Q: How does a small protein grip a surface where exposed hydrophobic side chains sit among charged and polar ones? That is the problem posed by this site on a DUF4314 domain-containing protein.

The target sequence is: MSCPDRKTVERLRAEYPVGCRIVLDEMDDKQAPKIGTQGTCMGVDDAGSIMVSRDSGGSLNVAYGADSCHRVASEGEIKESLDHLGKTRQTGPRCPRCGAKPDCYDHQQQALSRRADIQVCNRCGNIEAMEDFAGNKSLLADWAIVKAGWVE

The starting 93-residue minibinder is: SLNLKNPADIIEVFRQGLAEFGVIESYEESETELLIFVKLKDPKDPSVEKRIRDKAADHLGDPIKIQVTAQNPSRIVISLDIKDLFKLFSRLN

Modelled complex:
């Protein structure tokens, strides 16, 4: 078993600051909490373990080299990442909001989103308009590209 | 989040979006348009039609246009072109 060096622990502490939100991706233990368990990071120890206070109560440690997790980004952080993708990236084949291929006019990525500086398909543009009119905005966290993990 | 799979979903969007102005009494769908009949909460407010038109222009914009017509001092009709509705109901599945 190899412990991470000091440089790696320092990188992990920068990547997982105290207070950040965590989602469990994998644990090498048959009795581990369910994949998708959420909690709050309490810090990274000298062995590189990410210490997590679970939302359901209790704790877990995400062990370096054996387990994995990722941060749940805030809506503001997601917006910044989407804005960068829209500004600097060639358009991908799928709508970032719904994931639809551009197989018809409604799925062509021609509408500027009202949520971030990035194009979405024409159908998603209409859905955003109706959400604004009704006063019921969906979360950026629910966008297909965000669920895929590309913007974190 | 909104799930716009059928005309009833559109009526629910308008019920929520118009709640500050009035109550939807009924709606009628024809080959060319959707008509929404609204009883105003404050029929004495002379600005209500303009405020509805402004809210729709601000949020619904060019792809989804509405027309607002007074029936009488306490009731209005909101009209949508059925072609605009079809843009909202394009099937994904």
């Amino acid at each position: 078993m190899s412990c991470p060096d000091r440089k790696t622990v320092e990188r992990l502490r920068a990547e997982y600051p105290v207070g950040c939100r965590i989602v469990l991706d994998e644990m090498d233990d048959k009795q581990a909490p369910k994949i998708g368990t959420q909690g709050t990071c309490m810090g990274v120890d000298d062995a590189g373990s990410i210490m997590v206070s679970r939302d359901s109560g209790g704790s877990l440690n995400v062990a370096y080299g054996a387990d994995s997790c990722h941060r749940v980004a805030s809506e503001g952080e997601i917006k910044e990442s989407l804005d960068h993708l829209g500004k600097t990236r060639q358009t991908g084949p799928r709508c970032p909001r719904c994931g639809a291929k551009p197989d018809c006019y409604d799925h062509q990525q021609q509408a500027l989103s009202r949520r971030a500086d990035i194009q979405v398909c024409n159908r998603c543009g209409n859905i955003e308009a109706m959400e604004d009119f009704a006063g019921n905005k969906s979360l950026l966290a629910d966008w297909a590209i965000v669920k895929a993990g590309w913007v974190e | 989040s909104l799930n716009l799979k059928n005309p009833a979903d559109i009526i629910e969007v308008f019920r929520q979006g118009l709640a500050e102005f009035g109550v939807i009494e009924s709606y009628e769908e024809s080959e060319t348009e959707l008509l929404i009949f609204v009883k105003l909460k404050d029929p004495k407010d002379p600005s209500v039609e303009k405020r509805i038109r402004d809210k729709a222009a601000d949020h619904l914009g060019d792809p989804i246009k509405i027309q607002v017509t007074a029936q009488n001092p306490s009731r209005i009709v909101i009209s949508l072109d059925i072609k605009d509705l079809f843009k909202l109901f394009s099937r994904l599945n």

A: It has to cover the greasy patch while satisfying the polar rim. The target's Ile127, Met130 and Phe133 form a helical patch, bordered by Asp106, Arg114, Arg123, Asn126 and Asn136. Every residue numbered above 100 here is the target's, and the rest are the binder's. All the structures and binding effects come from computation, not measurement.

Q: The first mutant combines S1G, L2V and L88M. Loop residues Ser1 and Leu2 touch the target's Ser138, Met130 and Glu131. Leu88, in helix 3, meets Asn126 and Met130, and its backbone hydrogen-bonds to Arg123. True or false: the mutant would outperform the starting design?

A: True, it is predicted to, and it becomes the current lead. Gly1 hydrogen-bonds to the backbone of Asn136, Val2 keeps the Glu131 contact, and Met88 lies against Asp106, Arg123 and Asn126. Glycine's flexibility may help the terminus settle, but no mutation can take individual credit.

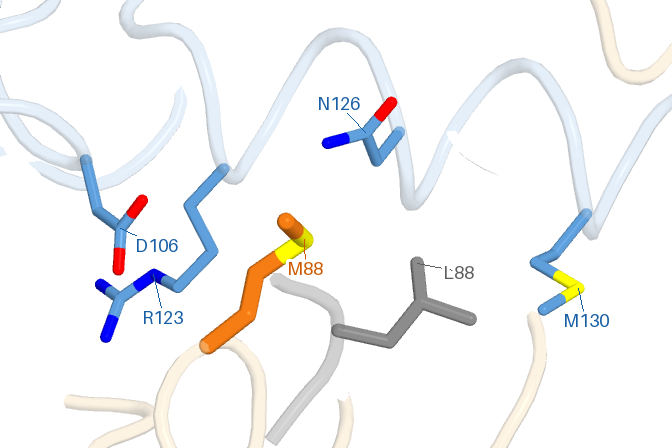
L88M beside the target's Asp106, Arg123, Asn126 and Met130, with the old side chain gray, the new one orange and target residues blue. Only one of the repeated predictions is pictured each time, with dashes for its possible hydrogen bonds; the text goes by what most predictions agree on, which may be fewer bonds.

Q: Lys55, in helix 2, rests on the target's Phe133 and hydrogen-bonds to its backbone. K55W: good idea or bad idea for binding?

A: Bad idea; predicted binding drops sharply, and no reliable pose emerges. Lysine offers a slender hydrocarbon stem tipped with a donor, a combination that bulky tryptophan probably cannot reproduce here.

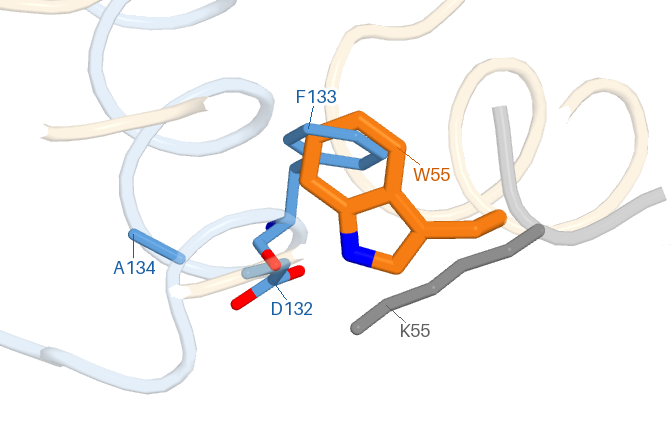
K55W laid onto the earlier pose, near the target's Asp132, Phe133 and Ala134.

Q: Gly17, in helix 1, grazes the target's Phe133 and Ala134. In the loops, Pro63 brushes Asn126 and Phe89 sits on Ile127. Would G17A, P63K and F89A together raise or lower binding relative to the current lead?

A: Lower it greatly, the prediction says, with no dependable placement of the binder. Crowding at 17, a looser loop at 63 or the missing ring at 89 could each contribute.

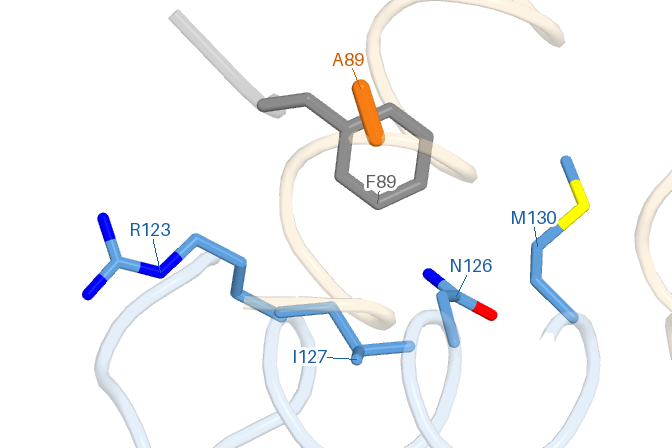
F89A laid onto the earlier pose, with the target's Arg123, Asn126, Ile127 and Met130.

Q: Loop residue Ser90 has no stable target contact in the current lead. Quick check on S90P: gain, loss or wash?

A: A predicted wash, so it is not kept. Pro90 reaches the target's Asp106, and Gln16 gains a hydrogen bond to Asn136, while Met88 trades Asp106 and Arg123 for Met130. The changes may simply cancel.

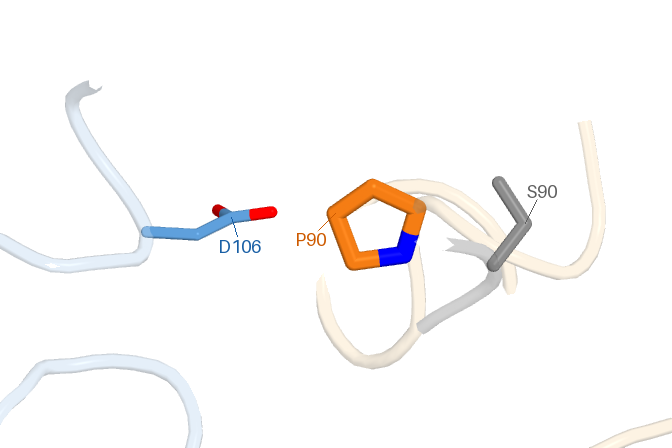
S90P beside the target's Asp106, with the old binder laid onto the new pose.

Q: Gly1 bonds to the target's Asn136. His59, in helix 2, touches Asp132 and Phe133, with a backbone hydrogen bond to Arg114. Loop residue Ile64 meets Asn126 and Met130. True or false: G1A, H59Q and I64N together would beat the current lead?

A: False, they are predicted to fall far short, and the pose is uncertain. Losing histidine's ring or putting a polar group by Met130 could hurt, but the three effects cannot be separated.

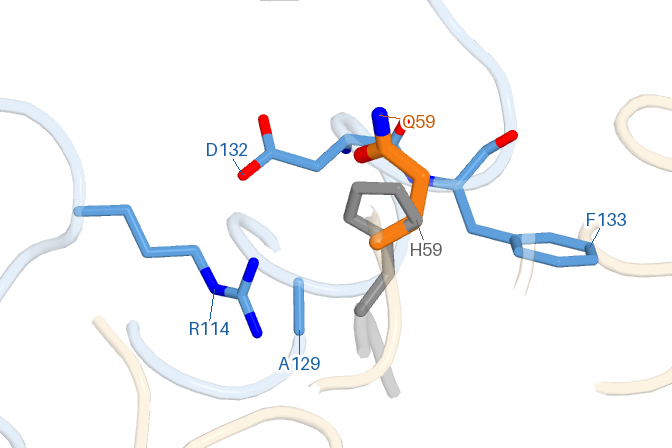
H59Q with the target's Arg114, Ala129, Asp132 and Phe133.

Q: Val2 lies against the target's Glu131. Is V2H a good idea or a bad one?

A: A bad one, with weaker binding expected. The binder shifts, His2 finds no lasting partner, Gly1 leaves Asn136 and Leu4 leaves Ile127. A compact aliphatic side chain seems to seat the terminus better than a polar ring.

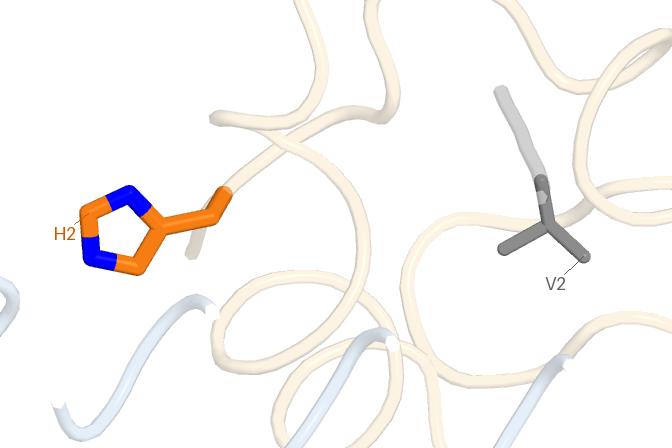
V2H, with the old binder laid onto the new pose and no target residue close enough to draw.

Q: Gly17 only skims the target's Phe133 and Ala134. Would G17V alone be expected to raise or lower binding?

A: Lower it, most likely by a lot, and no convincing complex forms in the model. Glycine may be what lets helix 1 approach so closely, leaving no space for a branched side chain.

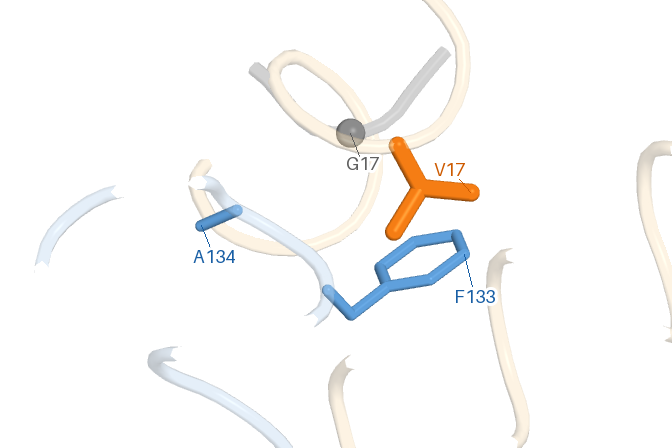
G17V laid onto the earlier pose, beside the target's Phe133 and Ala134.

Q: Ile64 contacts the target's Asn126 and Met130. I64L: gain, loss or wash?

A: A computed loss. The binder moves, and Leu64 makes no steady contact. Phe86 picks up Asp106 and Asn126, and Gln16 bonds to Asn136, but Gly1 and Val2 lose their partners. Leucine is similarly greasy, so shape is the likely issue.

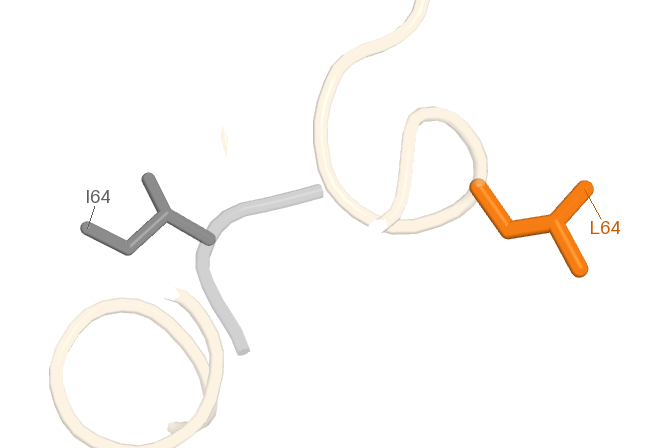
I64L, with the old binder laid onto the new pose and no target residue in range.

Q: Lys5, in the N-terminal loop, has no persistent target contact. True or false: K5E would outperform the current lead?

A: True, by prediction, and it is carried forward. Glu5 has no persistent contact in this model either, so contacts don't explain the gain. Reversing the charge might suit the target's Arg123, which lies by this loop.

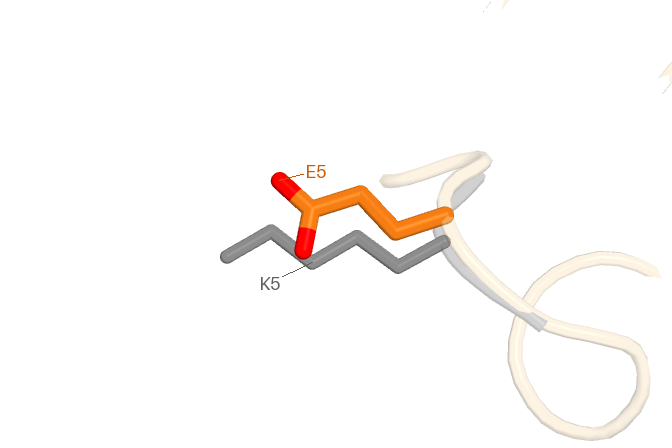
K5E, with no target residue near enough to show.

Q: With Glu5 in place, Ser90 still lacks a regular partner. S90P on this background: good idea or bad?

A: Good idea; modelled affinity rises, making this the current lead. Pro90 rests on the target's Asp106. The backbones of Leu4 and Met88 bond to Arg123 and Asn126 respectively, and Met88 gains Met130, although Ile64 loses its contacts. Proline may stiffen the loop usefully, but the earlier tie suggests that the benefit depends on context.

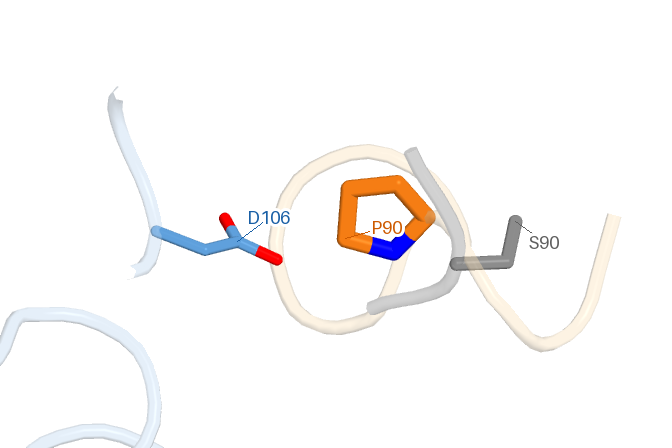
S90P on the Glu5 background beside the target's Asp106, with the old binder laid onto the new pose.

Q: Lys50 in helix 2 and Arg75 in strand 4 hold no steady contacts, while Phe89 now covers the target's Asn126, Ile127 and Met130. Would K50Q, R75H and F89L raise or lower binding?

A: Lower it steeply, according to the prediction. The pose changes, none of the new residues engages the target, and Gly1 and Val2 come loose. F89L is the natural suspect, though this mutant cannot establish that.

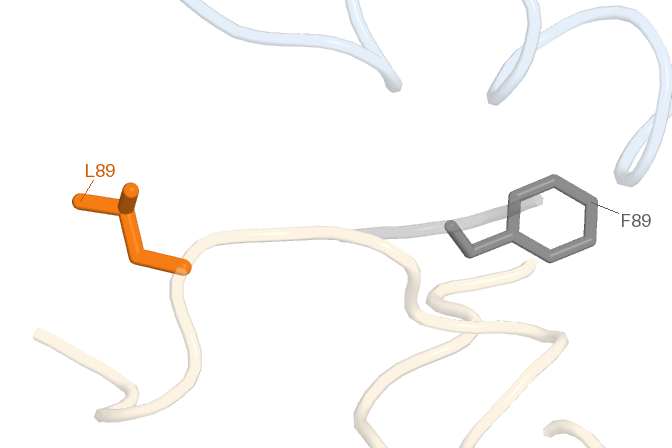
F89L within the triple mutant, with the old binder laid onto the new pose and no target residue in range.

Q: Asp45 in a loop and Glu49 in helix 2 have no fixed target partners, and Ala56 just reaches the target's Phe133. D45N, E49V and A56L: gain, loss or wash?

A: A large predicted loss. Leu56 does press on Phe133, and Leu85 and Phe86 bond to Asn126 through their backbones, but the binder slides and Gly1 and Val2 detach. New contacts can reflect a displaced binder without improving it.

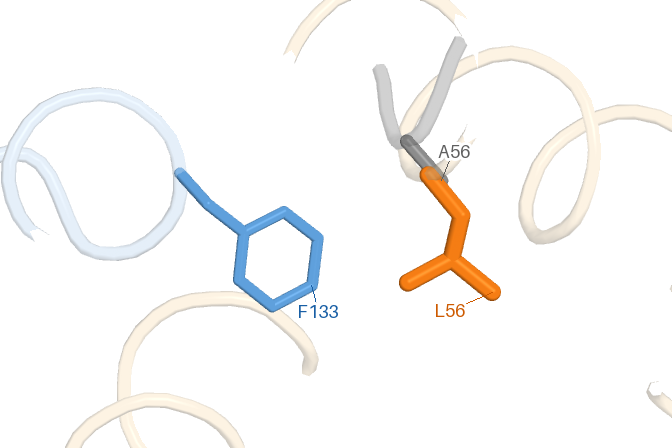
A56L beside the target's Phe133.

Q: Take D45N alone, where the aspartate has no steady contact. True or false: it would beat the current lead?

A: False, the two are predicted to roughly tie, and Asp45 stays. Asn45 also remains out of contact, so this charge appears to matter little.

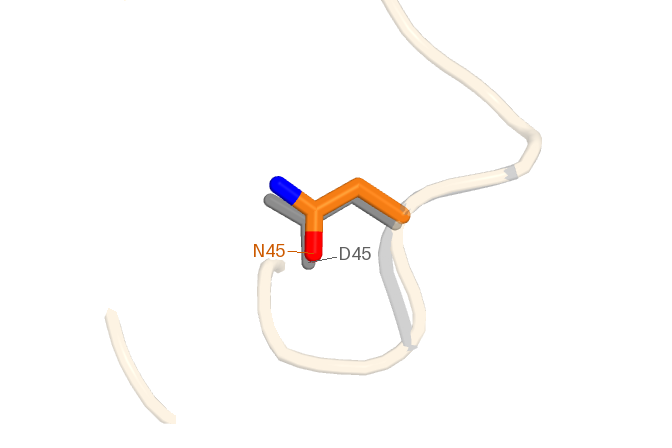
D45N, with no target residue close enough to draw.

Q: And E49V alone, at another position without a target partner: good idea or bad?

A: Bad; computed binding falls heavily, so this mutation could account for the triple's loss without A56L. Val49 contacts nothing on the target, yet the binder shifts, Gly1 and Val2 disengage, and Glu5 ends up near the like-charged Asp106. Direct contacts don't explain it, but valine is a poor helix former and may disturb helix 2.

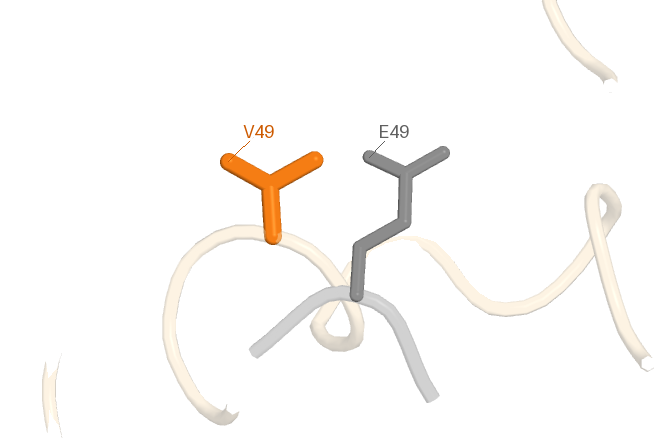
E49V, with no target residue nearby to show.

Q: Back at Gly17, which lightly touches the target's Phe133 and Ala134, would G17W raise or lower binding?

A: Lower it drastically, most likely, with no trustworthy pose predicted. Together with valine, this suggests that the position has little room for a side chain.

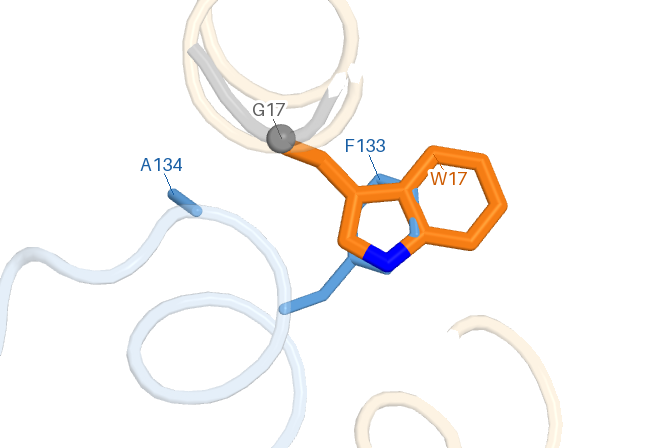
G17W laid onto the earlier pose, next to the target's Phe133 and Ala134.

Q: Phe89 spans the target's Asn126, Ile127 and Met130. F89L by itself: gain, loss or wash?

A: A large loss in the model, enough to explain the triple containing it. Leu89 holds no contact and the binder repositions, with Ile64 regaining Asn126 and Met130 while Gly1 and Val2 let go. The broad aromatic ring probably covers a surface that leucine cannot.

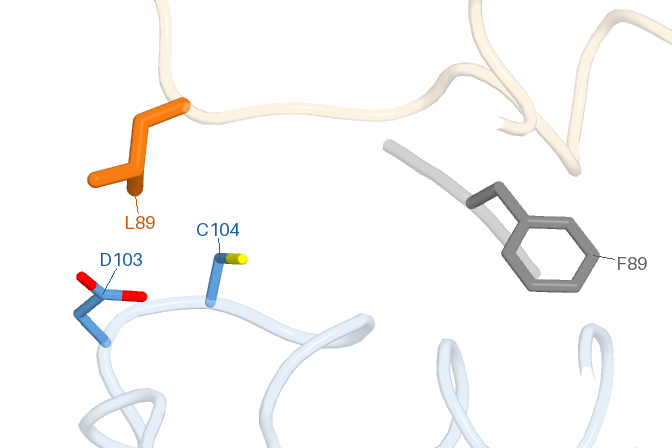
F89L near the target's Asp103 and Cys104, with the old binder laid onto the new pose.

Q: Gly17 sits by the target's Phe133 and Ala134, Lys55 holds Phe133, and Met88 touches Asn126 and Met130. True or false: G17V, K55T and M88A together would outperform the current lead?

A: False, they are predicted to do far worse, without a credible pose. G17V was already damaging alone on an earlier lead, so the cost of shortening residues 55 and 88 is unresolved.

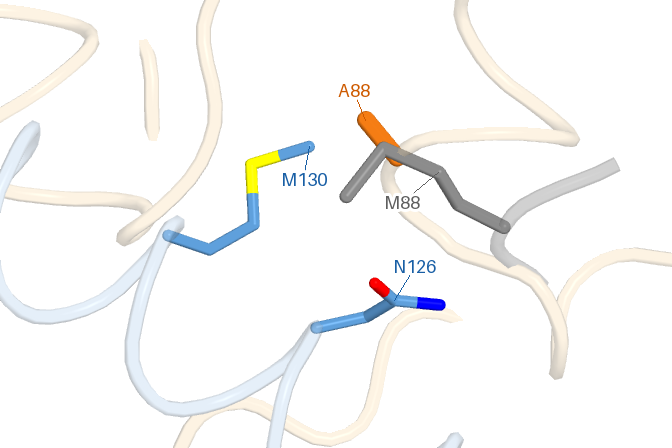
M88A laid onto the earlier pose, with the target's Asn126 and Met130.

Q: Which design comes out best overall?

A: The one carrying S1G, L2V, K5E, L88M and S90P, which is predicted to bind far better than the start, with a confidently modelled interface.

Its sequence is: GVNLENPADIIEVFRQGLAEFGVIESYEESETELLIFVKLKDPKDPSVEKRIRDKAADHLGDPIKIQVTAQNPSRIVISLDIKDLFKMFPRLN

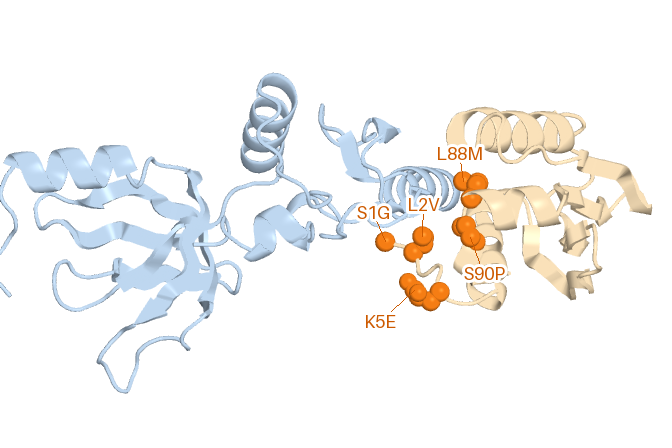
The whole final complex, with the target pale blue, the binder pale orange and side chains that differ from the start as orange spheres.

Q: So what does this target want from a binder?

A: The predictions favor a close hydrophobic fit around the target's Met130 and Phe133. Binder residues Leu4, Val13, Leu60, Met88 and Phe89 surround the methionine, while Phe14, Leu18, Lys55, His59 and Leu60 enclose the phenylalanine. Single mutations best support an aromatic ring at 89, a slim donor at 55 and glycine at 17.

At the rim, they favor a small N-terminus, with Gly1 bonding to the target's Asn136 and Val2 against Glu131. They also favor an acid at 5, which forms a salt bridge with Arg123 in the final model, and, alongside that mutation, proline at 90 against Asp106.

They disfavor bulk at 17 or 55, histidine at 2, and even conservative-looking swaps to leucine at 64 or 89. Valine at 49 is also best avoided, since a residue that never touches the target can still change the predicted fit.